Interface variants of a nanobody designed against a DksA/TraR zinc finger protein

The starting design was a 124-residue nanobody modelled against a helical face of a zinc finger DksA/TraR C4-type domain-containing protein from Microbacteriaceae. All structures and outcomes were computed, and none was confirmed by experiment.

Target sequence: MTGIAERATTTTSLTARQLTALRVHLVSDRERTDGVITQLIGEMDAFVSARRDTSTDDEHDPEGPTLAFERSQSEAMLSQARQHLRDIDGALLRMDEGRYGRCTSCTGEIALGRLQARPQSPLCISCAGRLR

Starting nanobody: QVQLQESGGGLVQPGSSLRLSCAASGFTFSTSSMHWVRQAPGKGPEWVSSISSRGSYTHYATSVKGRFSISRDNPSKTLYLQMNSLRPEDSAVYYCARYRDTSTIIDSLSDAYRGQGTQVTVSS

The two are predicted to dock like this:
Amino acid sequence: MTGIAERATTTTSLTARQLTALRVHLVSDRERTDGVITQLIGEMDAFVSARRDTSTDDEHDPEGPTLAFERSQSEAMLSQARQHLRDIDGALLRMDEGRYGRCTSCTGEIALGRLQARPQSPLCISCAGRLR
Amino acid sequence: QVQLQESGGGLVQPGSSLRLSCAASGFTFSTSSMHWVRQAPGKGPEWVSSISSRGSYTHYATSVKGRFSISRDNPSKTLYLQMNSLRPEDSAVYYCARYRDTSTIIDSLSDAYRGQGTQVTVSS
Repeated sequence: MTGIAERATTTTSLTARQLTALRVHLVSDRERTDGVITQLIGEMDAFVSARRDTSTDDEHDPEGPTLAFERSQSEAMLSQARQHLRDIDGALLRMDEGRYGRCTSCTGEIALGRLQARPQSPLCISCAGRLR
Repeated sequence: QVQLQESGGGLVQPGSSLRLSCAASGFTFSTSSMHWVRQAPGKGPEWVSSISSRGSYTHYATSVKGRFSISRDNPSKTLYLQMNSLRPEDSAVYYCARYRDTSTIIDSLSDAYRGQGTQVTVSS
């Protein structure tokens, strides 16, 4: 019985020390991303509340187009922050399951430098470039 | 299933303090950002405050900044709102909330899990 069979899991050349450092970075980045999301929710609520308080329409609302533009930008930023949070959670799950450090598209190892810069990334740089 | 239960409301005089609590269960509290939202009679919901999952970031509506303080205790799965210098315009039902995991949020309550709320009444 060889020790290389049978777990049906992917492994990497990352050391336990490297994984711990990357996990610390992911946990810290997750908290910062939560902070961005909570800030954006408050900003978007201000836009909704302002519209609700103006019971009438747009003819005498010279700030209406500006508020619509600012809300659209906040929605885009919120969507991006939530995607970042999902990527972080996915990376933490892959660490828990012993799958972290492999590209989810091509199964090749993700370079350590890429993980140190973007520990949330599920893709190697080649696969990430092809998807853009 | 997500369950949230608010408590600590009451009838108080202007200038008084109250501390609201929210007991949480049915989800991983320590990885969820949490929020307080209030709704006065005849008005839409108003976001009050938010706190990040580990408590490092807090945010407040302009109307309560400097008077209210949000905090959490993750081991006990409890969210708090300390309300100081209460004013009549703070009178509302207060809800703790956890937003659904979606990419779009339109307002403070329509996309959130929340409890039944706790009434705060500030009357001279």

Numbering is sequential along each chain and follows no antibody scheme. The binder's CDR2 segment from Ser52 to Ser56 surrounded target Glu31 with hydrogen bonds and also engaged target Asp34. Binder Ser50, Tyr57 and His59 lay along the same helix, while Trp47, Tyr99 and Ser108 met it farther on, between target Ile41 and Asp45. In CDR1, binder Thr31 made a backbone hydrogen bond to target Arg30.

Under S33A+Y57Q+I105E, the interface was predicted to become much weaker than in the starting design. Binder Tyr57 had rested against target Glu31, Arg32 and Gly35, whereas binder Ser33 only grazed the helix and Ile105 had no consistent partner. The variant could not be placed reliably. Losing an aromatic ring over the exposed glycine was a plausible cost, though it was not tested alone.

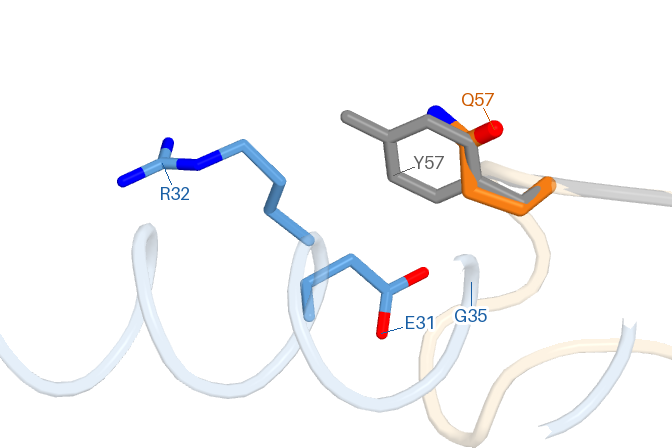
Y57Q laid onto the earlier pose, with the old side chain gray, the new one orange and target Glu31, Arg32 and Gly35 blue. Throughout, dashed lines are the polar contacts of just the one model drawn; some don't hold up in repeat predictions, and the text doesn't count them.

S50L alone appeared to compromise predicted binding severely. The binder's small Ser50 had sat against target Thr38, and with leucine no dependable binding mode emerged. This suggested that the helix passed too close to admit a larger side chain.

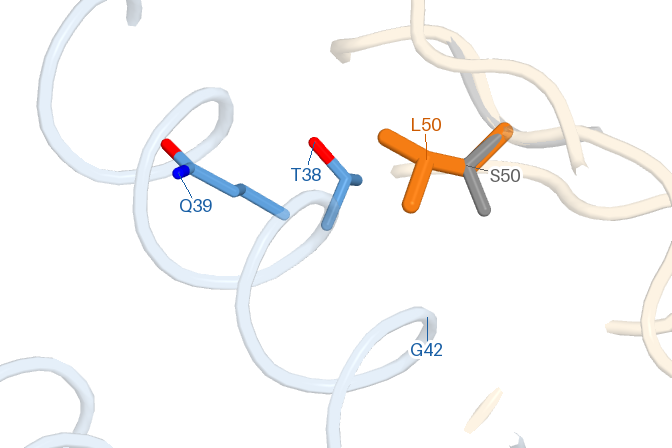
S50L on the earlier pose, with target Thr38, Gln39 and Gly42.

When S56N+Y99D+D107N was introduced, modelled binding declined sharply. Binder Ser56 had hydrogen-bonded to target Glu31, Tyr99 had leaned on target Ile41, and Asp107 had brushed target Val48 and Arg52. The new contacts were uncertain, but a charged aspartate would be a poor partner for isoleucine.

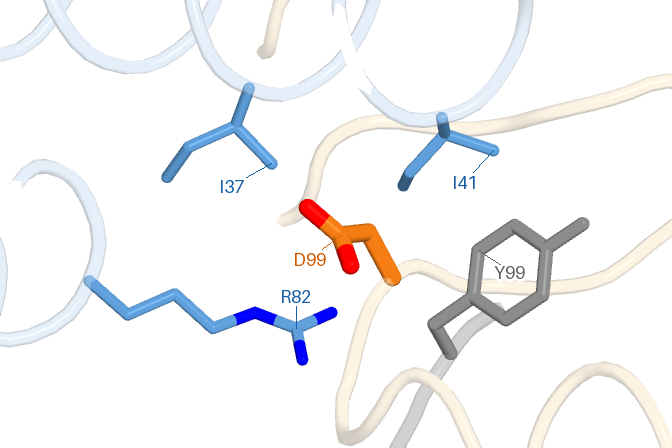
Y99D on the earlier pose, with target Ile37, Ile41 and Arg82.

The affinity of S56F+S103D was estimated to be lower than that of the starting design, and the nanobody adopted a different pose. Binder Ser56 had bonded to target Glu31 through both backbone and side chain, and Ser103 had lightly touched target Leu78 and Arg82. Neither replacement kept a steady contact. Phenylalanine lacks the serine hydroxyl, which may have loosened the hold on the glutamate.

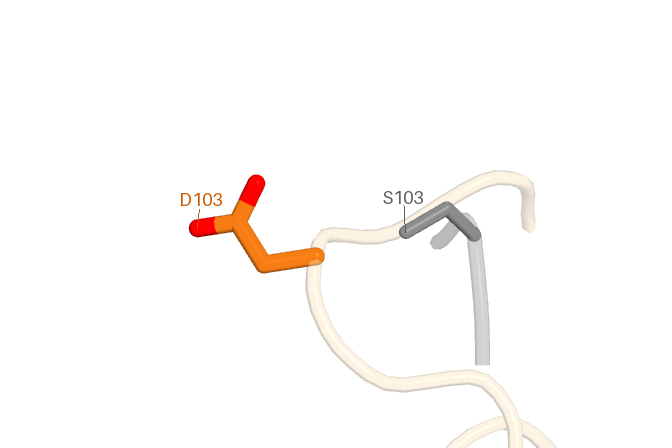
S103D with the old binder laid onto the new pose and no target residue close enough to draw.

The predicted outcome of S52N+S56G+Y99L was a large loss of binding. Both binder serines had hydrogen-bonded to target Glu31, and Tyr99 had covered target Ile41. No clear pose remained, possibly because two hydroxyl partners of one carboxylate were removed at once.

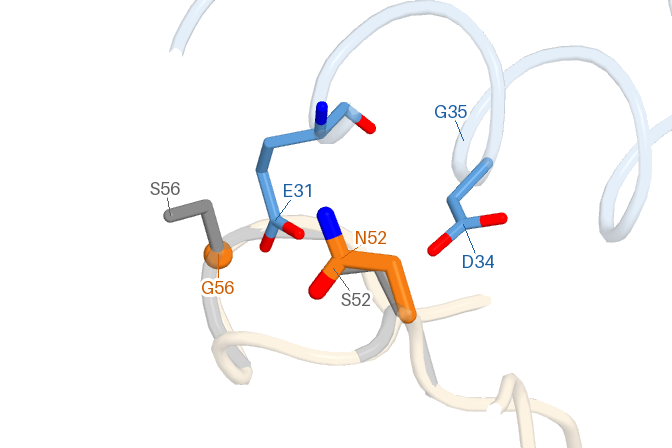
S52N+S56G on the earlier pose, with target Glu31, Asp34 and Gly35.

With S53N+H59R, the interface was expected to be far weaker. Binder Ser53 had bridged target Glu31 and Asp34, while His59 had lain over target Gly35, Thr38 and Gln39, hydrogen-bonding to the threonine. The variant's placement was unresolved. Both replacements were longer and may have overshot these close polar contacts.

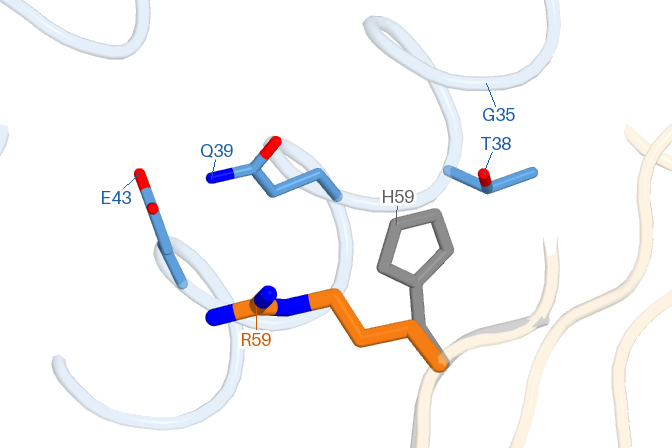
H59R on the earlier pose, with target Gly35, Thr38, Gln39 and Glu43.

H59N+T102V appeared to impair computed binding heavily. It removed the binder's His59 ring from target Thr38 and its neighbors, along with the hydroxyl of binder Thr102, which had only just reached target Arg82. Without a trustworthy pose, the loss could not be assigned to either mutation.

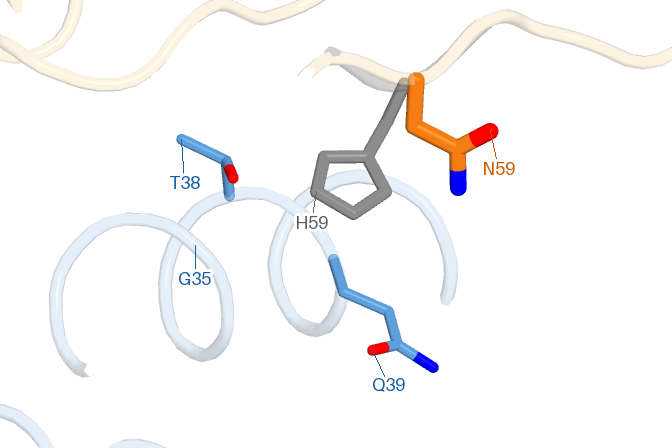
H59N on the earlier pose, with target Gly35, Thr38 and Gln39.

On introduction of T31W+G55D+S103Q, predicted binding fell steeply. Binder Thr31 and Gly55 had made backbone hydrogen bonds to target Arg30 and Glu31, respectively, while binder Ser103 was peripheral. The new arrangement was poorly defined. An aspartate beside the target glutamate could have repelled it or strained the turn, and tryptophan added considerable bulk.

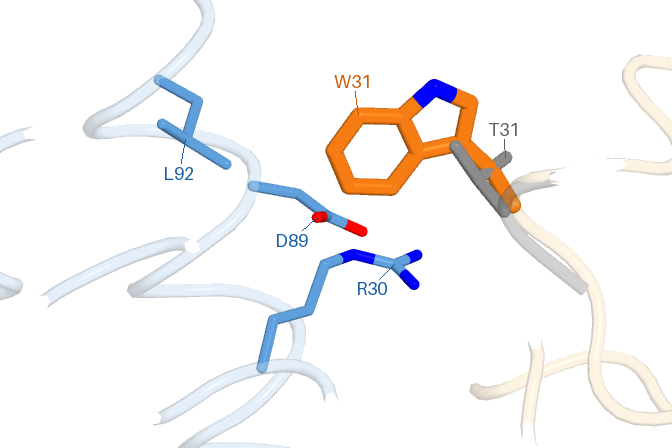
T31W with target Arg30, Asp89 and Leu92.

For S50Q+S52H+Y99M, the estimated affinity was far below that of the starting design. Binder Ser50 had fitted against target Thr38, Ser52 against target Glu31 and Asp34, and Tyr99 against target Ile41. No convincing complex was obtained. Crowding at the two serine sites would agree with the S50L result.

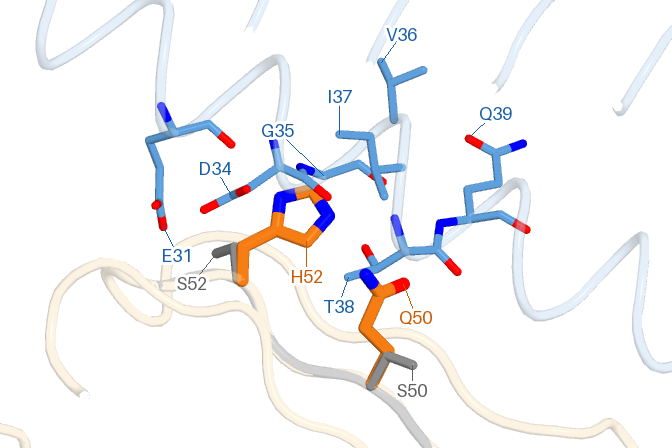
S50Q+S52H on the earlier pose, with target residues including Glu31, Asp34 and Thr38.

S53R+Y99W+T102E resulted in a major loss of modelled binding. It replaced binder Ser53, a hydrogen-bond partner of target Glu31 and Asp34, enlarged the ring beside target Ile41, and put an acid near target Arg82. Although the new charges looked complementary, the nanobody found no settled position, hinting that fit mattered more than charge.

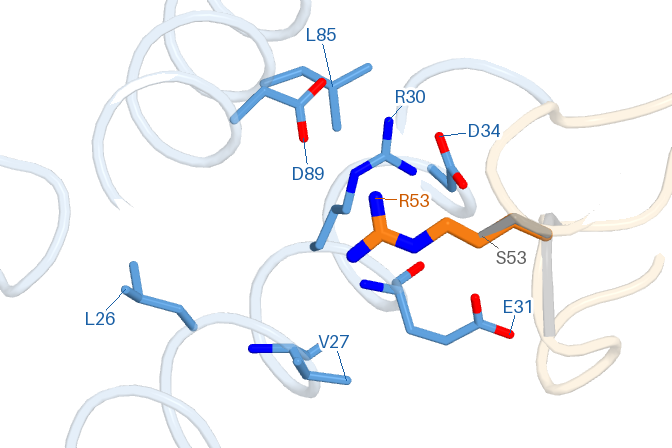
S53R on the earlier pose, with target residues including Arg30, Glu31 and Asp34.

Under S56N+D107I, the computed interface became much weaker. Binder Ser56 had been closely engaged with target Glu31, whereas Asp107 had only skimmed target Val48 and Arg52. The replacements could not be located with confidence. Every variant that altered Ser56 had fared worse, which implicated the serine without isolating it.

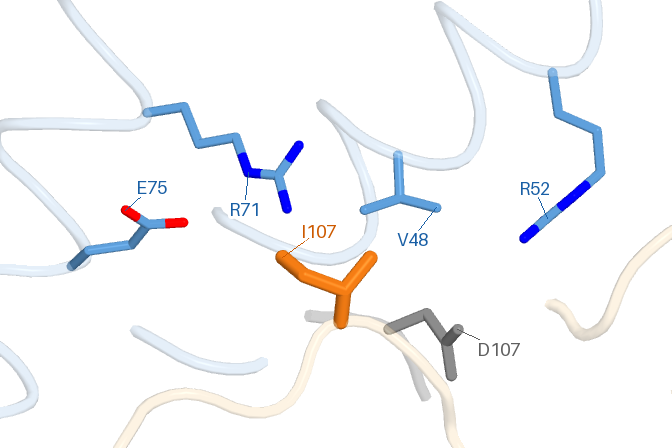
D107I on the earlier pose, with target Val48, Arg52, Arg71 and Glu75.

R54Y appeared to boost predicted binding over the starting design, and this variant became the best design so far. Binder Arg54 had lain against target Glu31 and bonded to it through the backbone, without forming a salt bridge. Tyrosine kept both contacts and also reached target Val27, whose nonpolar surface probably suited the ring. Nearby, binder Ser53 gained a hydrogen bond to target Arg30 and exchanged its side-chain bond to target Glu31 for a backbone one.

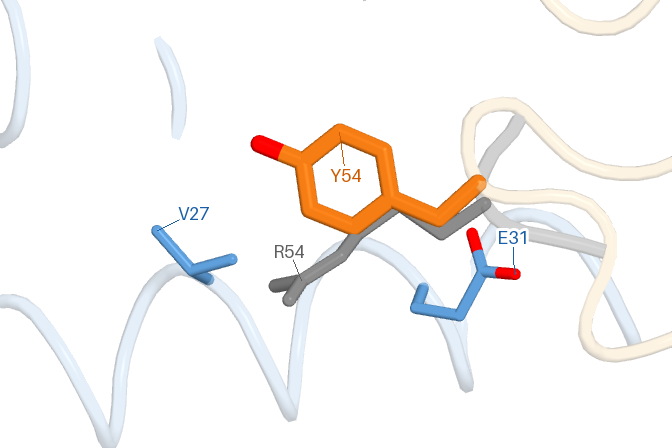
R54Y with target Val27 and Glu31.

When S53Q+Y57L+S108L was added to the R54Y design, expected binding dropped sharply. Binder Ser53 had hydrogen-bonded to target Arg30 and Asp34, Tyr57 had covered target Glu31, Arg32 and Gly35, and Ser108 had bonded to target Asp45. The pose became indeterminate, plausibly because two small polar groups and a flat packing surface were replaced together.

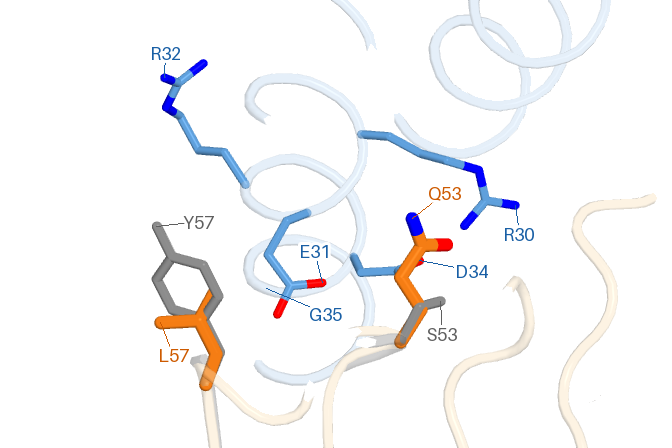
S53Q+Y57L on the earlier pose, with target Arg30, Glu31, Arg32, Asp34 and Gly35.

The affinity of H59N+S103T+I106D was estimated to be far lower than that of the best design so far. In that design, binder His59 hydrogen-bonded to target Thr38, the Ser103 backbone bonded to target Arg82, and Ile106 rested on target Met44. The variant gave no reliable geometry, but putting a charge against methionine was one possible penalty.

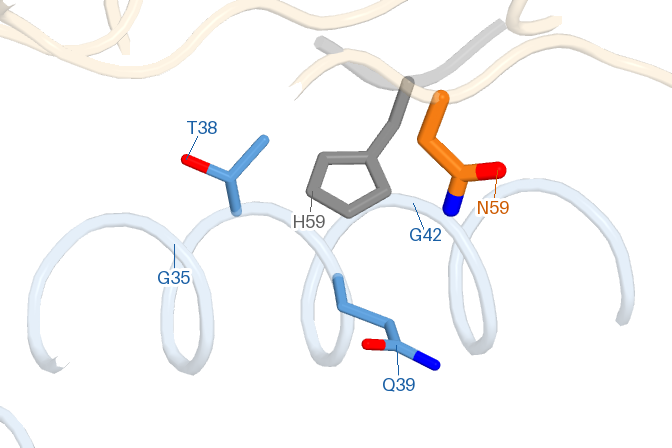
H59N with target Gly35, Thr38, Gln39 and Gly42.

The predicted outcome of T31L+H59N+S103G was a gain in binding over the R54Y design, and all three mutations were carried forward. Binder Leu31 retained the backbone bond to target Arg30 and now also packed against that residue, whose long aliphatic stem can suit leucine. Gly103 kept the backbone bond to target Arg82. Asn59 lost the hydrogen bond to target Thr38 and made only glancing contact with the helix. Elsewhere, binder Tyr99 gained contact with target Ile37, and binder Asp101 formed a salt bridge with target Arg86. The benefit therefore probably came from Leu31, Gly103 or both, and H59N was evidently tolerable in this combination.

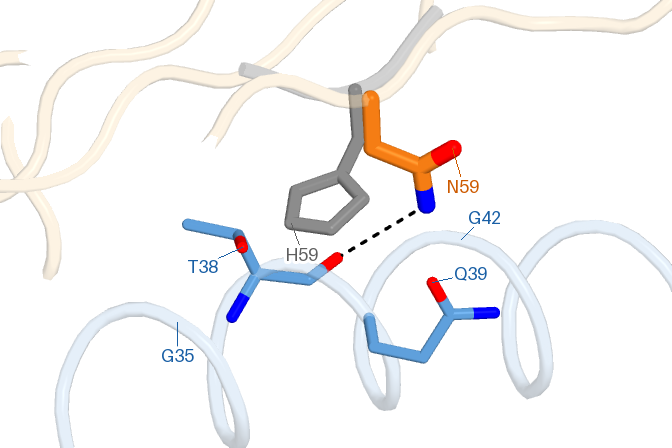
H59N beside target Gly35, Thr38, Gln39 and Gly42.

With L31Y+S56M, the interface was predicted to be much weaker than in the best design so far. The mutations replaced the binder leucine lying on target Arg30 and the serine bonded to target Glu31, leaving no well-defined pose. Methionine cannot stand in for a hydroxyl donor, although the larger tyrosine may also have contributed.

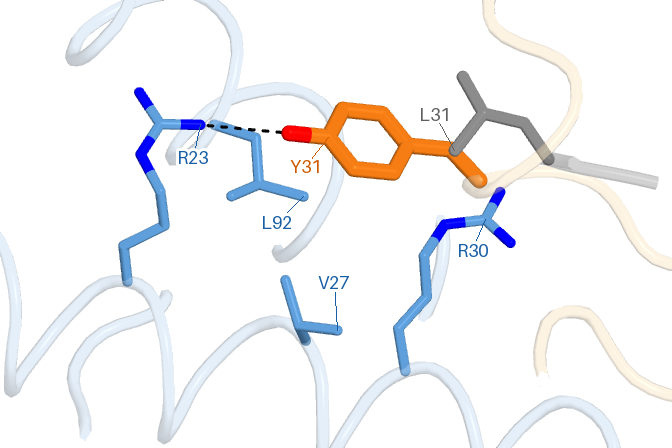
L31Y with target Arg23, Val27, Arg30 and Leu92.

Y54L+N59H appeared to strengthen modelled binding relative to the best design so far, and both mutations were kept. Binder Leu54 preserved the packing and backbone bond at target Glu31 but gave up target Val27, showing that contact to be dispensable here. Where asparagine had scarcely reached the helix, the restored binder His59 lay against target Thr38 and Gln39 and hydrogen-bonded to Thr38 and the Gly35 backbone. Histidine was thus the likelier source of the gain, though the two mutations were not separated.

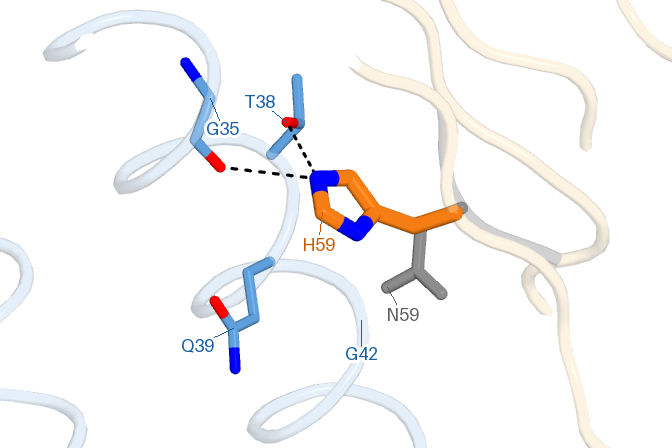
N59H with target Gly35, Thr38, Gln39 and Gly42.

That variant was the best overall. It differed from the starting design by T31L+R54L+S103G and was predicted to bind far better, with a confidently modelled interface.

Final nanobody: QVQLQESGGGLVQPGSSLRLSCAASGFTFSLSSMHWVRQAPGKGPEWVSSISSLGSYTHYATSVKGRFSISRDNPSKTLYLQMNSLRPEDSAVYYCARYRDTGTIIDSLSDAYRGQGTQVTVSS

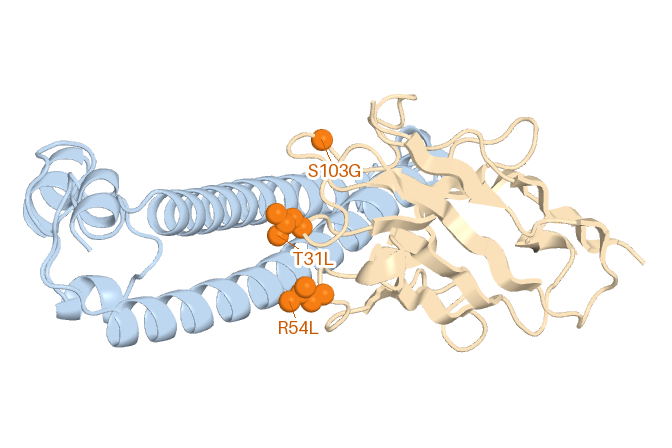
The whole final complex, with the target pale blue, the binder pale orange and the side chains that differ from the start as orange spheres.

The predictions favored a compact CDR2 around target Glu31 and Asp34, with serines at binder positions 52, 53 and 56 and glycine at 55. Position 54 bonded through its backbone, and the better designs carried tyrosine or leucine there in place of arginine. Along target Gly35 to Gln39, the preferred binder residues were a small Ser50, an aromatic Tyr57 and a hydrogen-bonding His59, flanked by Leu31 on target Arg30 and Trp47 on target Gly42 and Asp45.

In the final CDR3, binder Tyr99 covered target Ile37 and Leu85, while Thr104, Ile105 and Ile106 met target Met44, Ile41 and Val48, respectively. The loop's backbone, including Gly103, bonded to target Arg82, and binder Asp101 and Asp107 formed salt bridges with target Arg86 and Arg71. The clearest change to avoid was added bulk at binder position 50. On the less direct evidence of combined mutations, the predictions also disfavored replacing the other CDR2 serines, Tyr57 or Tyr99, placing large aromatics at binder position 31, and putting acids at the nonpolar contacts of CDR3.